User: The target is protein Cmaq_1209 from the TACK group, possibly just one domain of it: MRAYVITIGNEILKGRTINTNAAHIGRVLTYAGYDVIRMVVVPDEIDEIVWAFRDGLSRADLIVSTGGLGPTFDDKTVEALAKALNLELELNQEAFSMVKSKYDRLGVELTKERIKMAYMPKGAKPLPNPVGTAPGVYIEYAGKRILTLPGVPAEMEAILDEALPQLRVPGRYYYEESVVVRGIMESALAPVVNEVMRLNAGLVYVKSHPKGIEIDKPVVEVEVSASGSSEEEVRGRVKEAIRQLVSRAKSINPQCC

The starting design is a 63-residue minibinder: MEILKKKRVEYDGYRVLIALFEYKGRLYFLAYDLDNSDYAAVYEVDEENAKNEDVKAFLEFLR

Modelled complex:
Amino acid sequence: MRAYVITIGNEILKGRTINTNAAHIGRVLTYAGYDVIRMVVVPDEIDEIVWAFRDGLSRADLIVSTGGLGPTFDDKTVEALAKALNLELELNQEAFSMVKSKYDRLGVELTKERIKMAYMPKGAKPLPNPVGTAPGVYIEYAGKRILTLPGVPAEMEAILDEALPQLRVPGRYYYEESVVVRGIMESALAPVVNEVMRLNAGLVYVKSHPKGIEIDKPVVEVEVSASGSSEEEVRGRVKEAIRQLVSRAKSINPQCC
Amino acid sequence: MEILKKKRVEYDGYRVLIALFEYKGRLYFLAYDLDNSDYAAVYEVDEENAKNEDVKAFLEFLR
């Protein structure tokens, strides 16, 4: 199962805003059993957003976007999605009820701009936004799933968290654990990393991340991860690989870890 | 969503509804422009967002 992540925002492209949403989505989907094959950033322009959705549909099984769902004229994601799918954009009654209910509870007037957030491609299902007003959009197309999320991190995270149970890939598990190794240079750890991968028949991925020097000693974080069809087996495989790594690292420096 | 406090204020020339609410044991703060749909912000109330000057001002208004 492949996933494709789209970030929509001029502020991201200009470097004004760090793209923390894409990183969060990527990590959540990886733990949900997806292979996140691509992340793209596009401007707030219809044709660019359409291109991104169509590229995602040509490459992946799940397409997740963040941004462009607000009430303003510059919020173009839902319109672009409808265009990308050749579907009619229409008032979604369930989404309207969500938006109206939220503004009624806040005591805020429901304006035409705010009603815009209830327009969705025909056949779409709204995703409730528990912390804001803009619903997400869920739609199935050609056996593929598309999820659009707001750009505000708190809203995006809350909607994605609520949607996660239906997104999980059955029988696909991922586990990752890190160990900090002190007093061994990354170059001296490389043979250990390679040996641990060989000992596990390439069923674990081992990557070292140098973290600089503390108290005149190198610090390396070693990431160990695996995927598989059994959660217990994947977790056990990672933990065994960590034991093998630590044992070998200690033969170089007994105080490393 | 449980709204804990809400107030209408004037901030930086705008009429704003500010609200503090809870969802799944976490606190959120939102600010809505009452006259212009373009101004809407939602923050989780945490250590990092508590340093934001607008968030500080809004939380002070709710005192």

Where does it sit?

Expert: The binder's strands lie against the target's helices and loops. One patch of the target runs from Lys102 to Arg114, and another includes Pro130, Val131, Thr133, Ala154, Glu155 and the acidic pair Asp161 and Glu162. All structures and binding effects here come from computation, with nothing measured. The baseline is the best design so far, and each variant changes that binder.

User: What does Ala41Gly do?

Expert: Predicted binding is unchanged, so the starting design remains the baseline. Neither alanine nor glycine at this spot on the binder's fourth strand keeps a steady contact with the target.

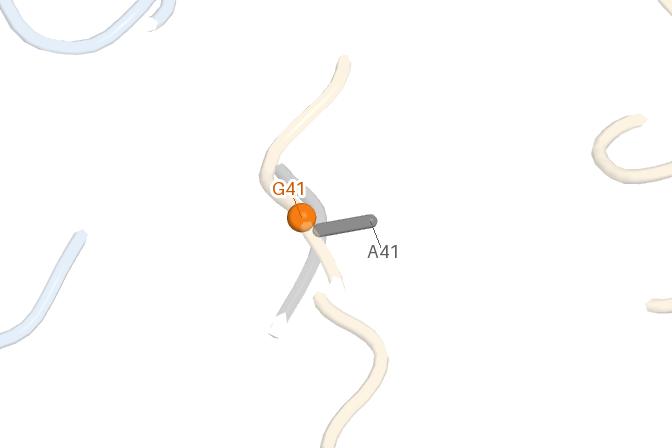
Ala41Gly, with no target residue near enough to draw; close-ups show the old side chain in gray, the new in orange and target residues in blue. Throughout, dashed lines are the polar contacts of just the one model drawn; a bond that most other predictions lack is treated as absent in the text.

User: And Asp33Asn?

Expert: It is predicted to be harmless, with no gain, and is not kept. Asp33, on the third strand, hydrogen-bonds to the target's Arg114 through its backbone. Asparagine only grazes Arg114, suggesting that neither this bond nor the negative charge is critical.

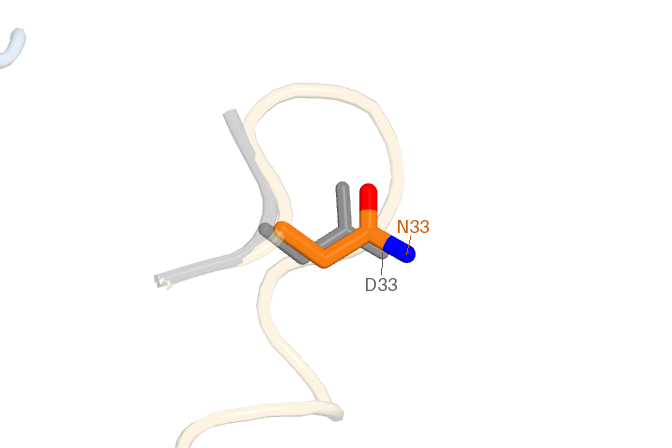
Asp33Asn, with no target residue close enough to appear.

User: How about Phe29Leu?

Expert: This variant outperforms the baseline in silico and replaces it. Neither residue at this third-strand position touches the target steadily, though the binder's Met1 gains contact with the target's Val131. The smaller side chain may let the binder settle differently, but the contacts leave the cause unclear.

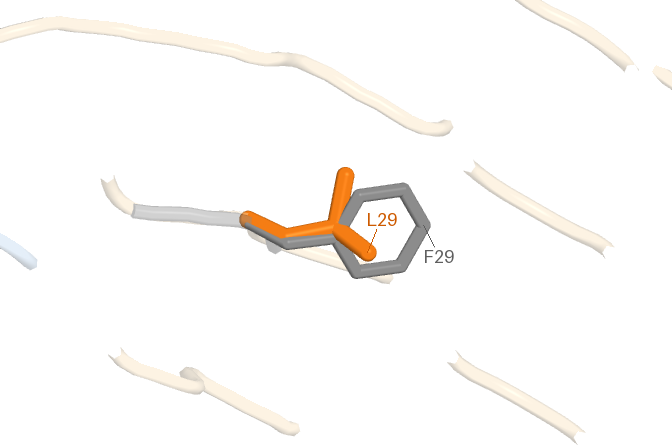
Phe29Leu, with no target residue within drawing range.

User: What happens with Ser37Glu + Val42Phe?

Expert: The pair ranks far lower and is dropped. In the baseline, the loop residue Ser37 touches the target's Glu113, while Val42, on the fourth strand, rests against Val131 and Glu155. The variant cannot be placed reliably on the target. Glutamate might repel Glu113, or phenylalanine might be too bulky, but their effects cannot be separated.

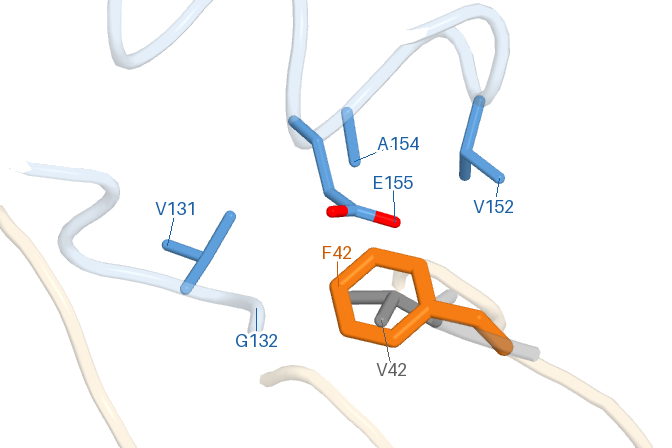
Val42Phe beside the target's Val131, Gly132, Val152, Ala154 and Glu155.

User: What about Val42Ile?

Expert: Predicted binding is reduced, so valine stays. Isoleucine still meets the target's Glu155 but loses Val131. It is just as nonpolar and only one carbon larger, which suggests a spot that is particular about shape.

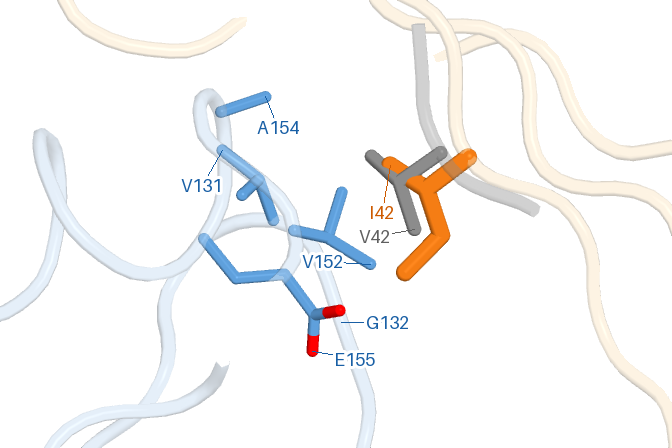
Val42Ile with the target's Val131, Gly132, Val152, Ala154 and Glu155.

User: How does Leu17Tyr fare?

Expert: It comes out behind in the prediction and is set aside. Leu17, on the second strand, lies against the target's Leu106 and Val108. Tyrosine keeps both and adds a hydrogen bond to the Leu106 backbone. However, the binder's Met1 loses Val131, and its Lys6 loses a hydrogen bond to the Arg105 backbone. Accommodating the ring may disturb the fit elsewhere.

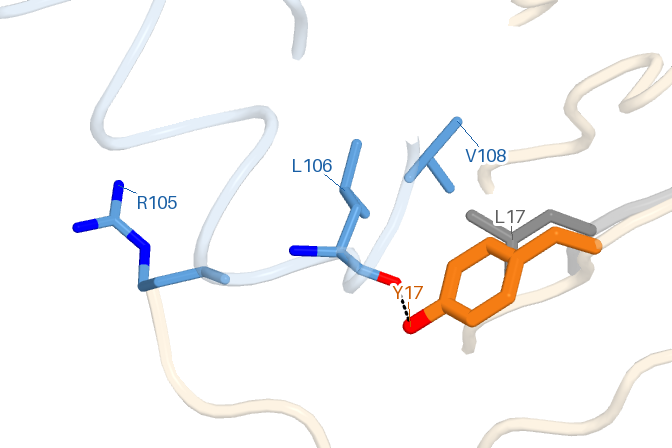
Leu17Tyr near the target's Arg105, Leu106 and Val108.

User: And Tyr23Glu?

Expert: It ranks about level, leaving the baseline in place. Tyr23, on the second strand, touches the target's Pro130 and Val131 and hydrogen-bonds to Glu162. Glutamate retains Pro130 and Val131 but not Glu162. The binder also loses Lys24's salt bridge to Asp161 and Asp38's contact with Thr72, so these polar-site contacts seem dispensable here.

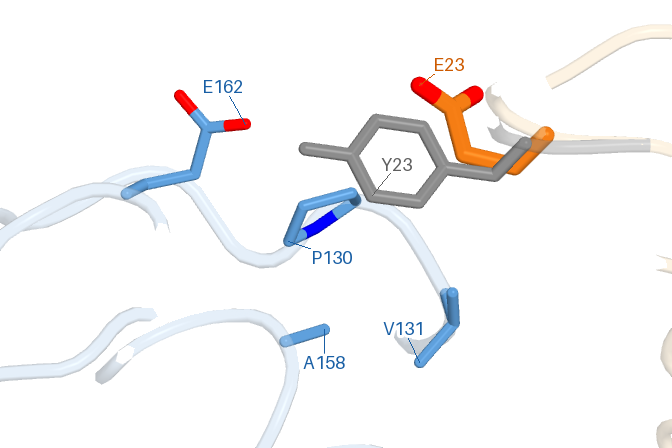
Tyr23Glu with the target's Pro130, Val131, Ala158 and Glu162.

User: What does Leu17Met do?

Expert: The prediction shows no real difference, and leucine is retained. Methionine, also nonpolar but more flexible, keeps the target's Val108 and gives up Leu106, while the binder's Ser37 picks up Pro71. The exchange appears to be an even one.

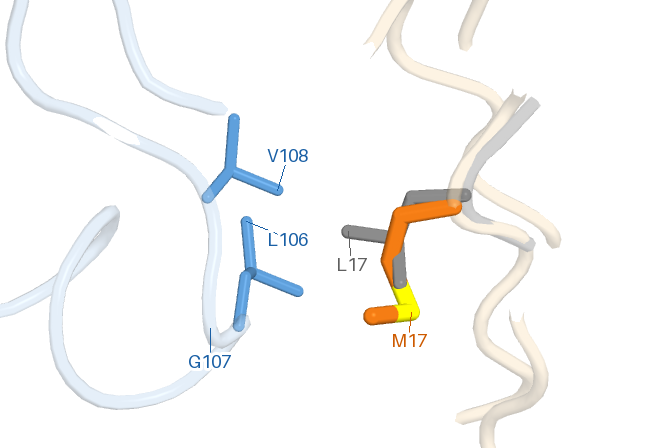
Leu17Met beside the target's Leu106, Gly107 and Val108.

User: How about Glu44Trp?

Expert: Predicted binding is improved, and this becomes the baseline. Glu44, on the fourth strand, only brushes the target's Ala154. Tryptophan spreads across Pro153, Ala154 and Glu157. Its broad ring probably covers nonpolar surface that glutamate leaves unused, and removing a negative charge near Glu157 may also help.

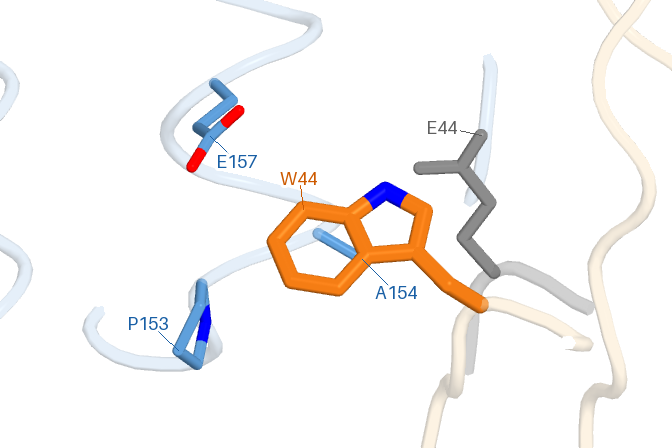
Glu44Trp with the target's Pro153, Ala154 and Glu157.

User: And Asp33Met?

Expert: It is predicted to be neutral and is not adopted. Methionine keeps the hydrogen bond to the target's Arg114, since the binder's backbone supplies it. As with asparagine, the side chain seems to matter little.

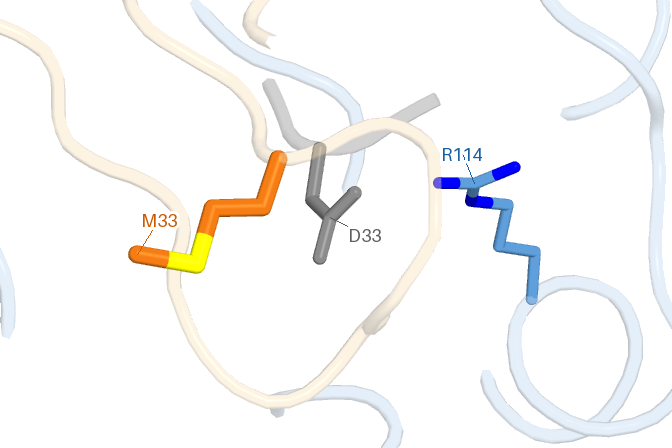
Asp33Met near the target's Arg114.

User: What comes of Ile18Ala + Leu30Ser?

Expert: Together they rank higher, and both enter the baseline. Position 18, on the second strand, has no steady target contact before or after. On the third strand, Leu30 touches the target's Leu106, whereas serine has no lasting partner. The binder's Ser37 gains a hydrogen bond to Thr111, but Met1 loses Val131, and Tyr32 loses Tyr103 and a hydrogen bond to Thr133. Smaller side chains may let the binder reseat itself, but the contacts do not clearly explain the gain, and neither change can be credited alone.

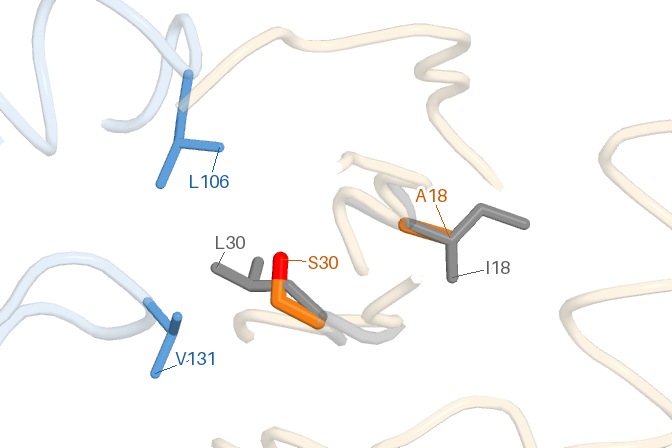
Ile18Ala + Leu30Ser with the target's Leu106 and Val131.

User: What about Met1Asp + Tyr32Gln?

Expert: This combination underperforms in silico, so neither is kept. Met1, at the binder's tip, touches the target's Lys102 and hydrogen-bonds through its backbone to Arg105. Aspartate preserves that bond and forms salt bridges with both residues, while the binder's Ile3 gains Arg105. On the third strand, swapping Tyr32 for glutamine trades Leu106 and Thr133 for Tyr103. Losing the ring may outweigh the new charge pairing, though either change could be responsible.

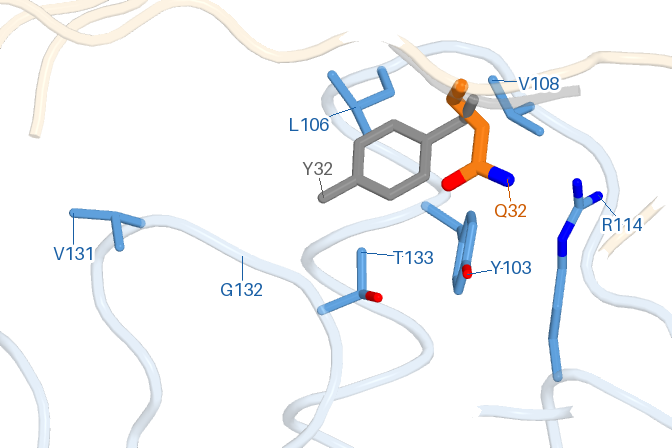
Tyr32Gln among the target's Tyr103, Leu106, Val108, Arg114, Val131, Gly132 and Thr133.

User: How does Tyr23Arg do?

Expert: It is predicted to be harmful, and tyrosine stays. Arginine forms salt bridges with the target's Asp161 and Glu162 and keeps Pro130, but loses Val131. The binder's Met1 also loses Lys102. Tyrosine and glutamate both reach Val131, so that contact may matter more than matching charges, which water competes for at a protein's surface.

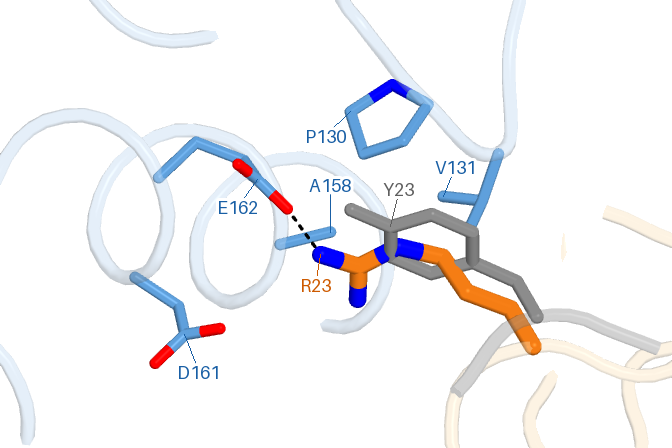
Tyr23Arg with the target's Pro130, Val131, Ala158, Asp161 and Glu162.

User: What does Leu17Met do on the current baseline?

Expert: Here it comes out ahead in the prediction and is carried forward. Methionine again keeps the target's Val108 and releases Leu106, but now the binder's Lys6 contacts Leu106 and Ile3 contacts Arg105. The baseline has acquired Trp44, Ala18 and Ser30 since the earlier comparison, so methionine's value seems to depend on the surrounding sequence.

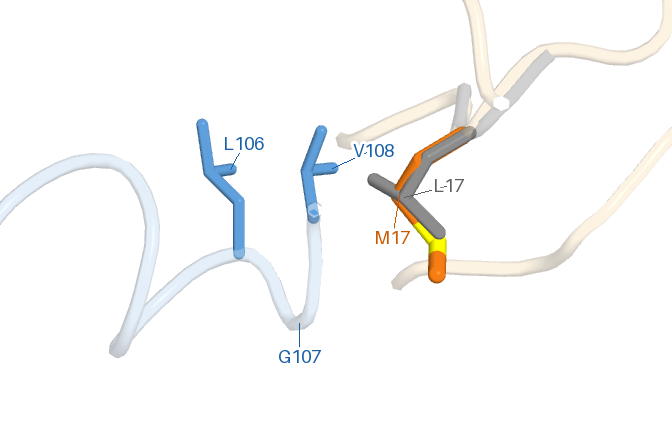
Leu17Met with the target's Leu106, Gly107 and Val108.

User: And Val42Asp?

Expert: Predicted binding is sharply reduced, and the baseline stands. Aspartate gives up valine's fit against the target's Val131 and Glu155, touching Val152 and placing its negative charge near that of Glu155. The binder's Phe21 loses Val131, Trp44 loses Pro153, and Met1 loses its bond to Arg105. New contacts from Met1 to Pro130, Phe21 to Leu106 and Tyr23 to Ala158 do not compensate. Repulsion probably compounds the loss of Val131 also seen with isoleucine.

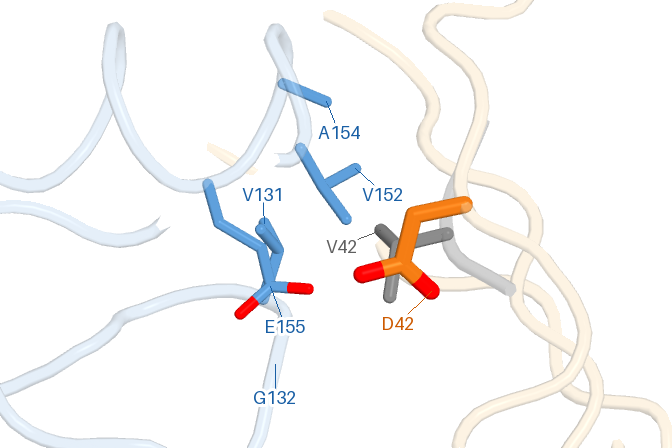
Val42Asp beside the target's Val131, Gly132, Val152, Ala154 and Glu155.

User: Which design is best overall?

Expert: The one carrying Leu17Met + Ile18Ala + Phe29Leu + Leu30Ser + Glu44Trp ranks far higher than the start, with a confidently predicted interface. Its sequence is: MEILKKKRVEYDGYRVMAALFEYKGRLYLSAYDLDNSDYAAVYWVDEENAKNEDVKAFLEFLR

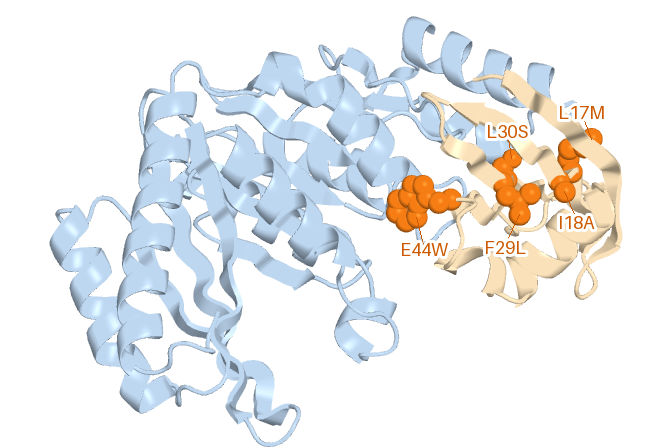
The final complex, with the target pale blue, the binder pale orange and side chains that differ from the start as orange spheres.

User: So what does this target want from a binder?

Expert: The predictions favor well-fitted nonpolar and aromatic side chains. The target's Val131 is a hub, met by the binder's Phe21, Tyr23, Tyr28 and Val42. Position 42 does best with compact valine, and position 44 with a broad ring over Pro153, Ala154 and Glu157. On the other patch, flexible Met17 meets Val108, and Tyr32 covers Leu106, Val108 and Thr133, although its contribution is not isolated. The binder's Met1, Ile3 and Lys6 hold the stretch from Lys102 to Leu106, while Lys24 pairs with Asp161 and Glu162.

Position 33 tolerates varied side chains, and position 41 accepts glycine. Smaller residues are favored at 29 and, as a pair, at 18 and 30. The predictions argue against extra bulk or negative charge at 42, tyrosine at 17 and arginine at 23, and against adding a hydrogen bond or salt bridge at the expense of the existing nonpolar fit.